# Supplementary Note: Stepwise redesign of a three-helix minibinder against a YlbF/YmcA-like target

The most distinctive residue of this site is a proline. It sits in a short glycine-proline-glutamine loop on the target, between helices that supply nearly all the rest of the binding surface. The target is a YlbF/YmcA-like protein from Bacillota, annotated as a control factor for the competence regulator ComK. The binder is a 71-residue minibinder.

Target sequence: MKNVEYQTRQLIREIKRSNVYNQYRRLQMKIVRDVELNRRVDEFRKACFMIQNGPQAPEDMGRLEALNEEYRDILQNSDVIEFLTAEQGLALMMNRMIDQIYSSLDFDVSFLDS

Starting binder sequence: SDAEKVIVLRLGLQWFLRMVRNTKDPEEIRRAYEKLRRIYTEGLGRTEDPEIRRKVEELIDQLDREYARVR

Structure prediction before any mutation:
Amino acid sequence: MKNVEYQTRQLIREIKRSNVYNQYRRLQMKIVRDVELNRRVDEFRKACFMIQNGPQAPEDMGRLEALNEEYRDILQNSDVIEFLTAEQGLALMMNRMIDQIYSSLDFDVSFLDS
Amino acid sequence: SDAEKVIVLRLGLQWFLRMVRNTKDPEEIRRAYEKLRRIYTEGLGRTEDPEIRRKVEELIDQLDREYARVR
Repeated sequence: MKNVEYQTRQLIREIKRSNVYNQYRRLQMKIVRDVELNRRVDEFRKACFMIQNGPQAPEDMGRLEALNEEYRDILQNSDVIEFLTAEQGLALMMNRMIDQIYSSLDFDVSFLDS
Repeated sequence: SDAEKVIVLRLGLQWFLRMVRNTKDPEEIRRAYEKLRRIYTEGLGRTEDPEIRRKVEELIDQLDREYARVR
């Protein structure tokens, strides 16, 4: 257990040294410095979350499309798009690492296969 | 636009990944998965650009794999 924790800390250190992580942090800091832009980006992300994580409704996709149009101005801002892209790239990198861990450890998830 | 649609849909997957790391309630995980899959399937049906359709299909595949690992 202690060796596993040590190696986990080393992995986190390497993630923080990665280009993907540092681009995410640089863009995050750039957006945070513009208080109004940051507020609108946060509102957009929260609204998307509320629709996608709330109760199921037939109008969900239409609401996401309407939200996309409402925030079109910030979505055309290159810093915002680059930030969202970097955030998603970091999330994909983390997901790939988790997938590699699970596949290497041969966890039995066959009960989920239908 | 269709490209912006993929960005919005991908945010849902990010939040699903965080939710499954922070909660172990199988019912909550199942409801979140089923909702996102329905949104993604409907989004795919509304998308005509083949490149964007392929990206949405990738999102559906990613969501299915992640759910399989947790339920």

On the target, the loop is Gly54-Pro55-Gln56. One side of the site is largely apolar, with Phe44, Cys48, Phe49, Met61, Leu64, Leu84 and Leu92. Charged and polar residues surround it, among them Asp60, Glu65, Glu87, Gln88 and Arg96. In the starting model, binder helix 1 lay along the apolar surface. Helix 2 faced the loop, where the side chain of binder Lys35 hydrogen-bonded to the loop backbone and formed a salt bridge with the target's Asp60. Helix 3 added a few contacts at the edge.

Nothing here was tested at the bench: the structures and the outcomes alike were computed by a structure prediction model. Each mutant was compared with the working design, meaning the best design up to that point.

## 1. Glu4Gly/Gln14Ile

This mutant carried two edits in helix 1, Glu4Gly and Gln14Ile, and it outperformed the starting design in silico, so both edits were carried forward. Glu4 had only grazed the target's Asn68, Leu75 and Gln76, and Gly4 still touched the first two lightly. Gln14 had packed against Glu87 and Ala91, whereas Ile14 packed against Glu87 and Gln88. Nearby, binder Arg10 gained a hydrogen bond to Gln88, while Arg69 in helix 3 lost its packing on Asp99. An apolar side chain may suit position 14 better than an amide, but the two edits were not separated.

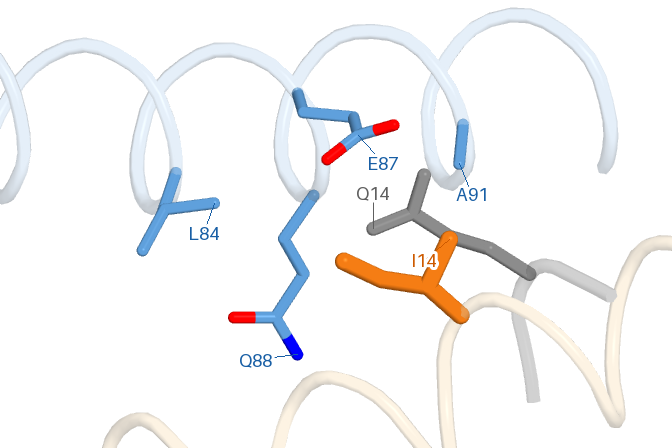
Close-up of Gln14Ile, with the old side chain in gray, the new one in orange and target residues Leu84, Glu87, Gln88 and Ala91 in blue. These views use one predicted model apiece and draw its polar contacts as dashes; the discussion ignores those that don't recur across predictions.

## 2. Val8Tyr/Ile39Tyr

Here two branched aliphatic residues became tyrosines, Val8Tyr in helix 1 and Ile39Tyr in helix 2. The result was a large predicted loss, and the working design was kept. Val8 had packed against the target's Phe44, Cys48 and Leu64, and its backbone had hydrogen-bonded to Gln52. Ile39 had packed against Gln52, Asp60 and Leu64. The model could not place the mutant with confidence, so its new contacts cannot be described. Tyrosine is much larger than either original residue, and crowding is a plausible reason, though either edit could be responsible.

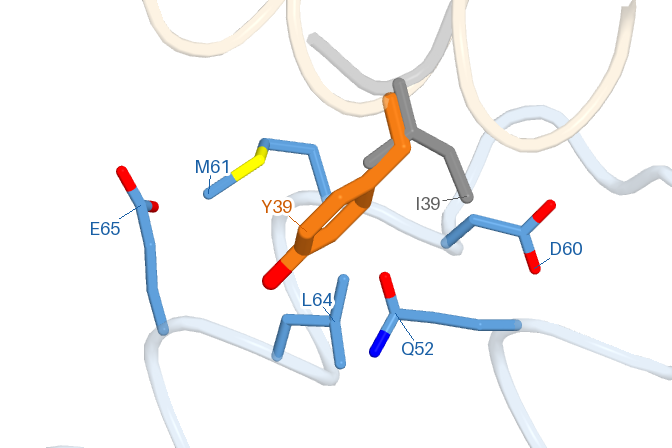
Close-up of Ile39Tyr, with the mutant laid onto the earlier design's pose, beside target residues Gln52, Asp60, Met61, Leu64 and Glu65.

## 3. Lys5Leu

A single edit near the start of helix 1, Lys5Leu, far outperformed the working design in silico and was adopted. Lys5 had made only slight contact with the target's Glu65 and Asn68. Leu5 also made slight contact, now with Met61 and Asn68. Elsewhere, Trp15 gained packing on Asn53 and Arg10 lost its packing on Gln88. Exchanging a charged side chain for an apolar one beside Met61 may have helped, but contacts this modest do not account for so large a predicted gain.

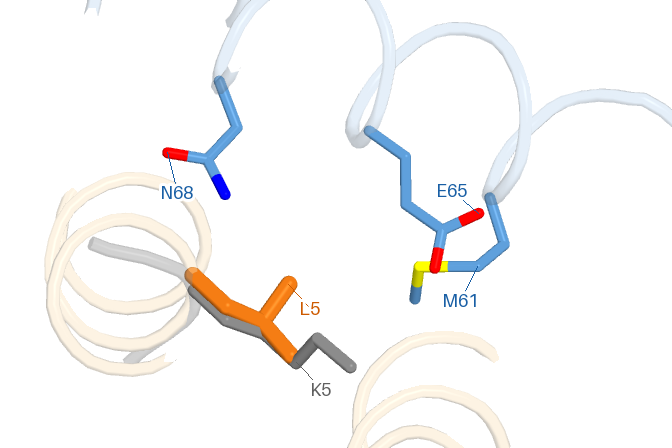
Close-up of Lys5Leu beside target residues Met61, Glu65 and Asn68.

## 4. Gly12Leu/Arg18Lys

Two further helix 1 edits, Gly12Leu and Arg18Lys, were tried together. The mutant outperformed the working design in silico and replaced it. Gly12 had barely met the target's Gln52. Leu12 packed against Cys48, Gln52 and Leu64, and its backbone hydrogen-bonded to Gln52. Lys18 kept the salt bridge that Arg18 had formed with Glu87 and packed on that residue, although it also lay near the like-charged Arg45. Some packing by Leu11, Leu13 and Trp15 was lost. The likeliest contribution is the apolar side chain that glycine lacked, but the lysine edit was never tested alone.

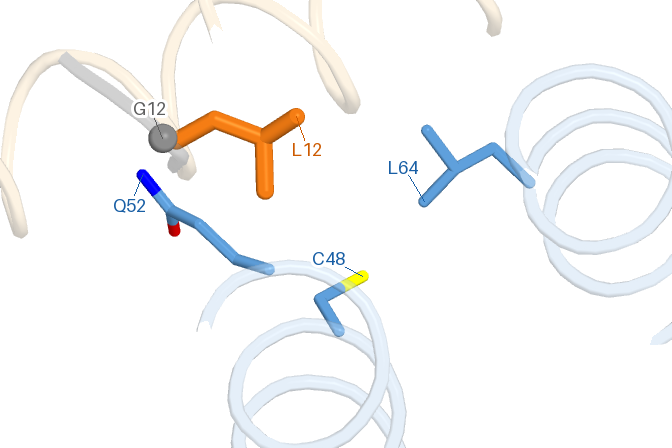
Close-up of Gly12Leu beside target residues Cys48, Gln52 and Leu64.

## 5. Arg10Pro

In this mutant the only edit was Arg10Pro, within helix 1. It underperformed by a wide margin in silico and was dropped. Arg10 had packed against the target's Leu84 and hydrogen-bonded to Gln88; Pro10 only packed against Gln88. Leu11 lost its packing on Arg45 and Cys48, and Leu12 lost Leu64, while Leu5 and Leu17 gained packing on Met61 and Asn95. Proline disrupts regular helical hydrogen bonding, which may explain why the changes spread to neighboring residues.

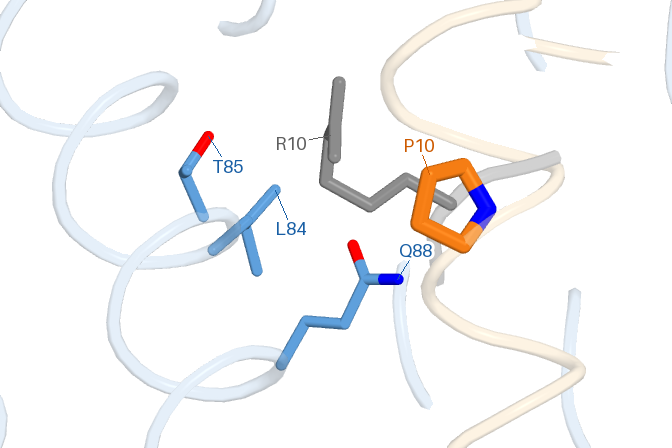
Close-up of Arg10Pro beside target residues Leu84, Thr85 and Gln88.

## 6. Ile14Met/Lys35Ile

This pair joined Ile14Met in helix 1 to Lys35Ile in helix 2, and it brought a large predicted loss; the working design stood. Ile14 had packed against the target's Leu84, Glu87 and Gln88. The Lys35 side chain had hydrogen-bonded to the backbone of Ile51, Gln52, Gly54 and Pro55, and had paired with Asp60. No reliable placement emerged for the mutant, so its contacts remain unknown. Isoleucine can form neither the hydrogen bonds nor the salt bridge of lysine, a probable handicap, but the share due to Ile14Met is unresolved.

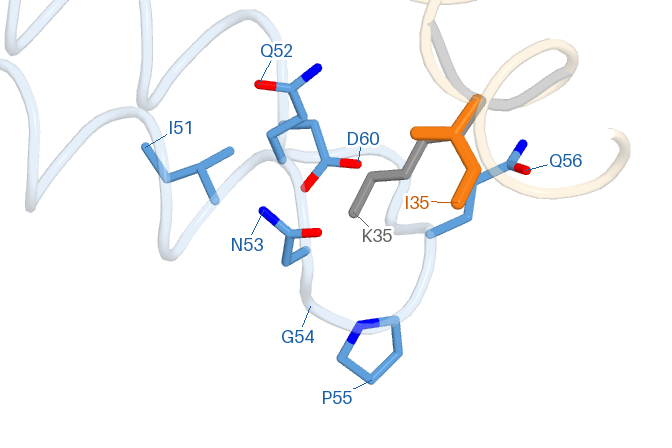
Close-up of Lys35Ile, with the mutant laid onto the earlier design's pose, beside target residues Ile51, Gln52, Asn53, Gly54, Pro55, Gln56 and Asp60.

## 7. Val8Ile/Leu17Gly

Val8Ile slightly enlarged one helix 1 residue, and Leu17Gly removed the side chain of another. Together they far underperformed the working design in silico and were set aside. Val8 had packed against the target's Phe44, Leu64 and Asn68. Leu17 had packed against Ala91 and Leu92, with a backbone hydrogen bond to Asn95. The model again gave no trustworthy pose. Loss of the apolar Leu17 side chain is a reasonable suspect, yet the pair does not show which edit did the damage.

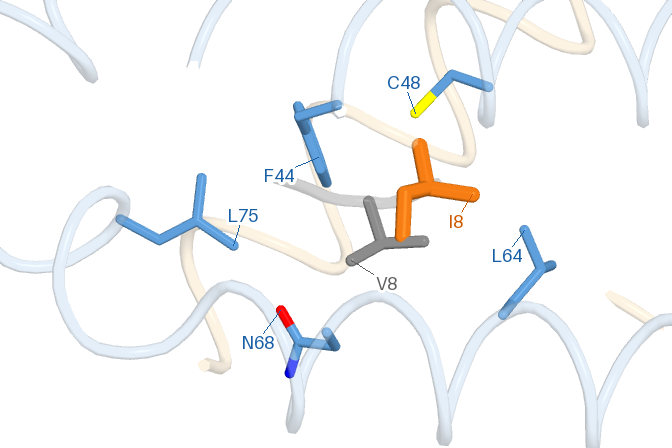
Close-up of Val8Ile beside target residues Phe44, Cys48, Leu64, Asn68 and Leu75.

## 8. Leu5Tyr/Arg38Gln

The edits Leu5Tyr, in helix 1, and Arg38Gln, in helix 2, gave a predicted loss, and neither was kept. Leu5 had touched the target's Met61 and Asn68 only lightly; Tyr5 packed against both and added a backbone hydrogen bond to Asn68. Arg38 had packed on Gln56 and hydrogen-bonded to it, whereas Gln38 made only slight contact. Trp15 and Ile39 gained packing on Arg45 and Met61. The weaker hold on Gln56 may have mattered, but the contacts do not settle why a mutant with more packing at position 5 scored lower.

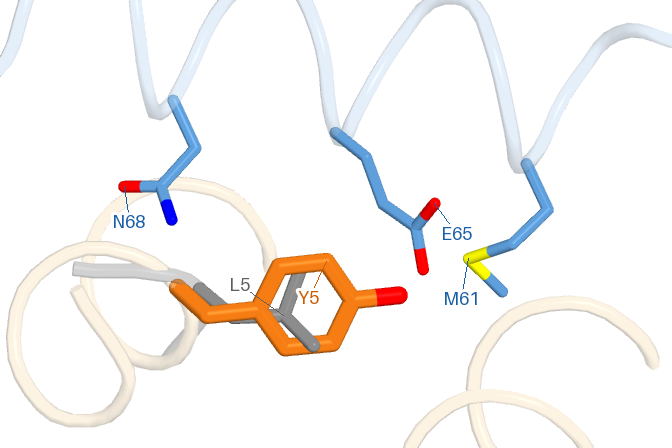
Close-up of Leu5Tyr beside target residues Met61, Glu65 and Asn68.

## 9. Phe16Leu

Tested alone, Phe16Leu in helix 1 was neutral in silico, and the working design was retained. Phe16 had met the target only through light contact with Gln52, and Leu16 did the same. The one other change was new packing of Leu13 on Gln88. With so little target contact to begin with, this position probably had little to lose or gain from a smaller apolar side chain.

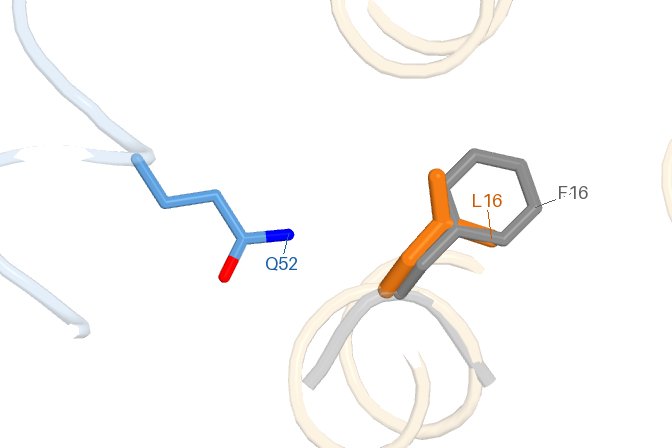
Close-up of Phe16Leu beside target residue Gln52.

## 10. Arg21His/Glu66His

Two histidines were introduced, Arg21His toward the end of helix 1 and Glu66His in helix 3. The mutant underperformed in silico, so the working design went forward unchanged. Arg21 had packed against the target's Ile98; His21 kept that contact and added Asn95. Glu66 had packed on Leu92 and formed a salt bridge with Arg96, while His66 instead packed on and hydrogen-bonded to Asn95. Arg69 also lost its packing on Arg96. Histidine cannot supply the negative charge that paired with Arg96, which may explain the loss, though the edits were not tested apart.

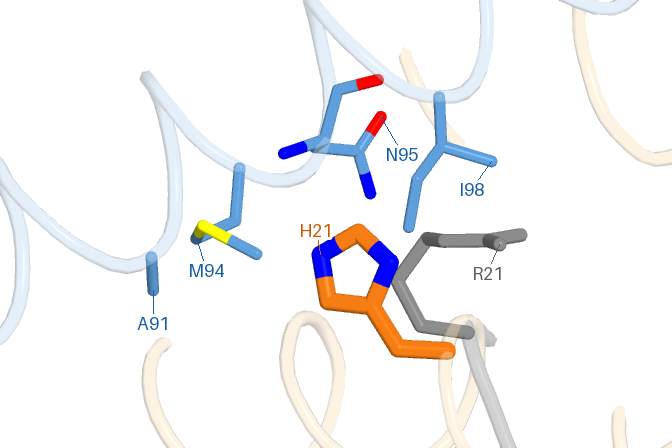
Close-up of Arg21His beside target residues Ala91, Met94, Asn95 and Ile98.

## 11. Trp15His

The single edit Trp15His, in helix 1, left the predicted outcome essentially unchanged and was not adopted. Trp15 had packed against the target's Phe49 and Gln52 and hydrogen-bonded to Asn53. His15 packed against the same two residues and hydrogen-bonded to Gln52 instead. Both side chains are aromatic and capable of hydrogen bonding, so histidine could plausibly stand in for the larger tryptophan.

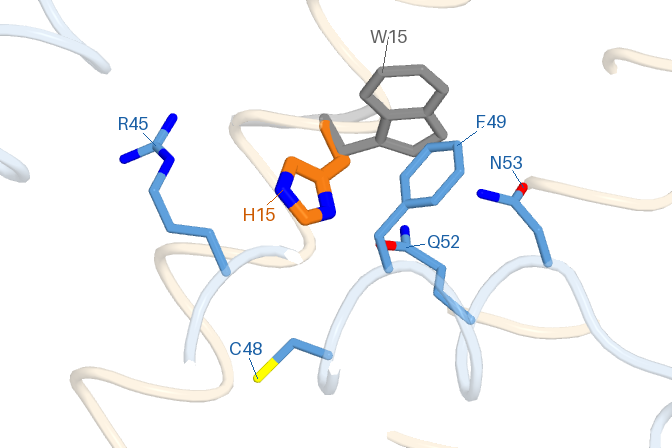
Close-up of Trp15His beside target residues Arg45, Cys48, Phe49, Gln52 and Asn53.

## 12. Leu5Phe/Leu12Phe

Leu5Phe and Leu12Phe placed two aromatic rings on helix 1, and a large predicted loss followed; both leucines stayed. Phe5 packed against the target's Met61, Leu64 and Asn68 and gained a backbone hydrogen bond to Asn68, well beyond Leu5's light contact. Phe12 reproduced Leu12's contacts with Cys48, Gln52 and Leu64, including the backbone hydrogen bond to Gln52. However, Val8 lost its packing on Leu64 and Asn68, and Lys35 lost its hydrogen bond to the backbone of Gln52. The bulkier rings may have displaced these neighbors, with the two edits' shares unknown.

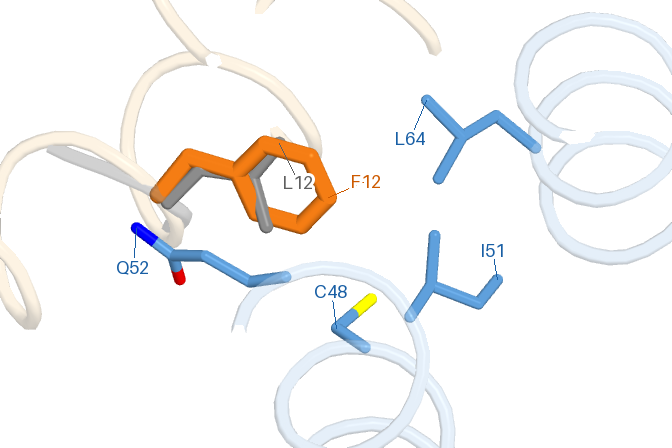
Close-up of Leu12Phe beside target residues Cys48, Ile51, Gln52 and Leu64.

## 13. Ile14Tyr/Lys35Asn

Positions 14 and 35 were changed together again, this time as Ile14Tyr and Lys35Asn. The mutant performed on a par with the working design in silico, which was therefore kept. Ile14 had packed against the target's Leu84, Glu87 and Gln88; Tyr14 packed against Glu87 and Ala91 and hydrogen-bonded to Glu87. Asn35 kept only a side-chain hydrogen bond to the backbone of Gln52 and packing on Gln56. Lys35's salt bridge with Asp60 was gone, but binder Arg38 formed one with the same residue, which may have offset part of the loss.

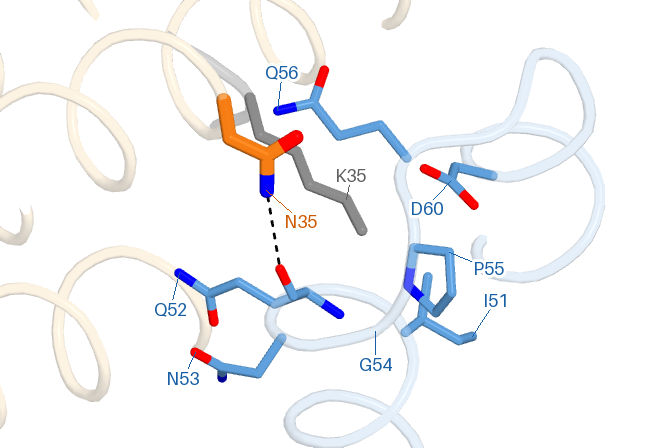
Close-up of Lys35Asn beside target residues Ile51, Gln52, Asn53, Gly54, Pro55, Gln56 and Asp60.

## 14. Ile39Leu/Arg46Lys

Two conservative helix 2 edits, Ile39Leu and Arg46Lys, outperformed the working design in silico and were carried forward. Ile39 had packed against the target's Asp60 and Leu64, and Leu39 added Met61. Arg46 had packed on Met61 and Glu65; Lys46 gave up Met61 but kept its packing on Glu65 and the salt bridge with it. Trp15 gained packing on Arg45 and a side-chain hydrogen bond to its backbone, while Lys35 lost its hydrogen bond to the backbone of Pro55. Better apolar contact from Leu39 is a plausible source of the gain, although the pair was not split.

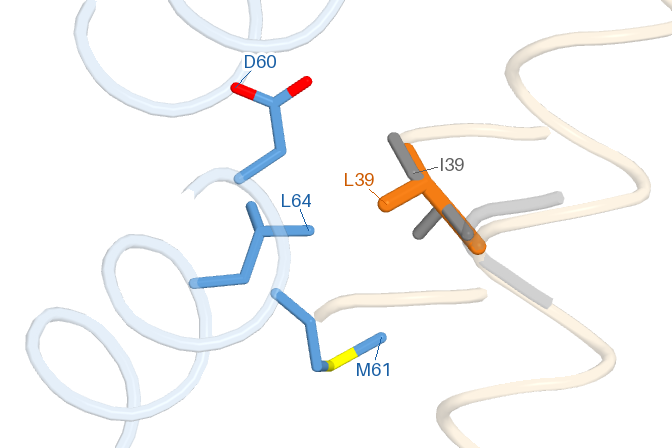
Close-up of Ile39Leu beside target residues Asp60, Met61 and Leu64.

## 15. Ile14Pro

The lone edit Ile14Pro, in helix 1, far underperformed the working design in silico and was rejected. Pro14 still packed against the target's Glu87 and Gln88 and gained Ala91, but it lost Leu84. Arg10 likewise lost Leu84, and Trp15 lost its hydrogen bond to the backbone of Arg45. Leu17 and Arg21 gained packing on Asn95. Since much of the local packing survived, the likelier problem is proline's poor fit within a helix.

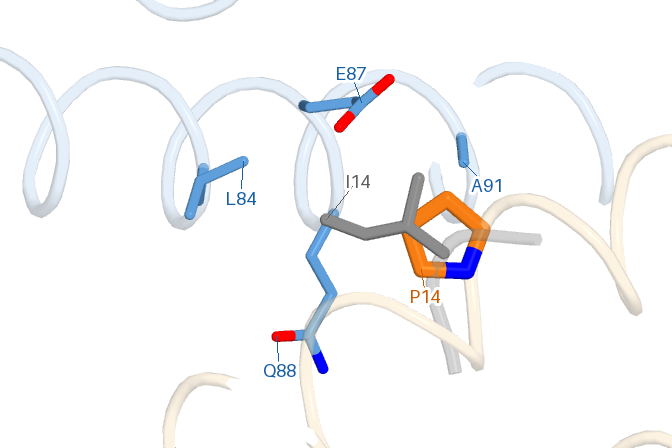
Close-up of Ile14Pro beside target residues Leu84, Glu87, Gln88 and Ala91.

## 16. Phe16Tyr/Leu39Glu

Phe16Tyr in helix 1 was combined with Leu39Glu in helix 2, and the mutant showed a large predicted loss; neither edit was retained. Phe16 had touched the target's Gln52 lightly, and Tyr16 made no lasting contact. Leu39 had packed against Asp60, Met61 and Leu64. Glu39 kept only Leu64 and brought a second negative charge close to Asp60. Leu12 also lost its backbone hydrogen bond to Gln52. Charge repulsion at Asp60 is a likely contributor, but the tyrosine's effect was not isolated.

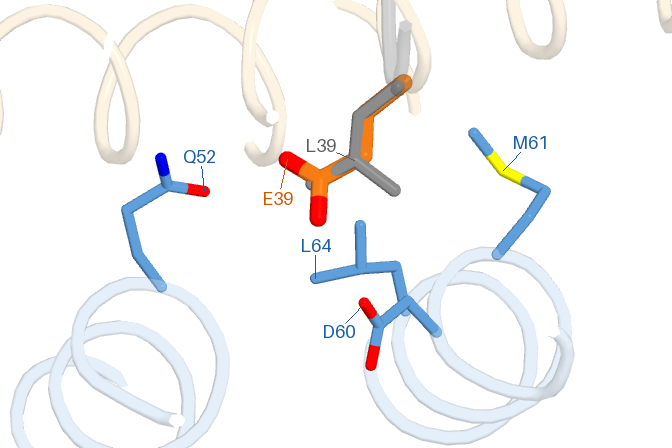
Close-up of Leu39Glu beside target residues Gln52, Asp60, Met61 and Leu64.

## Final design

The best design overall was the mutant from section 14. It combined Glu4Gly, Lys5Leu, Gly12Leu, Gln14Ile, Arg18Lys, Ile39Leu and Arg46Lys, and it far outperformed the starting design in silico, with a confidently predicted interface.

Final binder sequence: SDAGLVIVLRLLLIWFLKMVRNTKDPEEIRRAYEKLRRLYTEGLGKTEDPEIRRKVEELIDQLDREYARVR

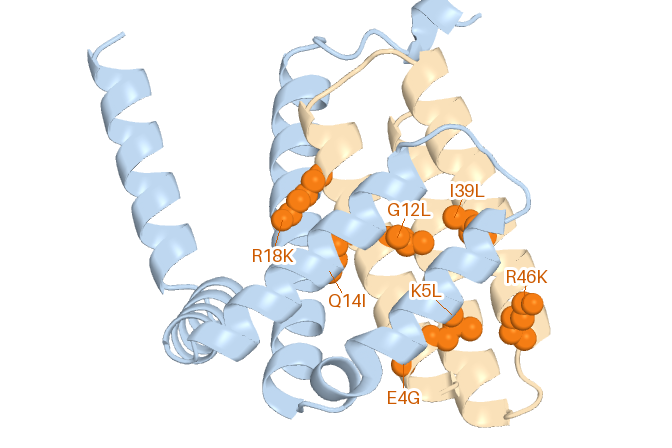
The whole final complex, with the target in pale blue, the binder in pale orange and the side chains that differ from the start as orange spheres.

## What this target wants from a binder

The predictions favored a helix 1 with a continuous, mostly aliphatic face. Leucine at position 5 had the clearest support, since it was tested alone; tyrosine and phenylalanine there made more contact yet appeared only in losing pairs. Leucine at 12 suited the surface formed by the target's Cys48, Gln52 and Leu64. Val8 and Leu17 also belonged to this face, and no pair that altered them held up. Isoleucine served well at 14, where tyrosine was tolerated alongside Asn35. Positions 15 and 16 were more permissive: histidine and leucine, respectively, were neutral there.

Around this face, charge had to complement the target. The final model paired Lys18 with Glu87, Lys35 with Asp60, Lys46 with Glu65 and Glu66 with Arg96. Lys35 also held the backbone leading into the Gly54-Pro55-Gln56 loop, though its neutral replacement by asparagine, alongside Tyr14, suggests that lysine is not strictly required. At position 39, leucine looked best, reaching Met61 and Leu64 beside Asp60.

The predictions warned most clearly against proline at positions 10 and 14, each tested alone. They also advised against a negative charge near Asp60, and against large aromatic residues in place of the aliphatic ones at 5, 8, 12 and 39, with the caution that all of these came from paired edits. More contact did not reliably mean a better prediction: side-chain size and fit appeared to matter as well.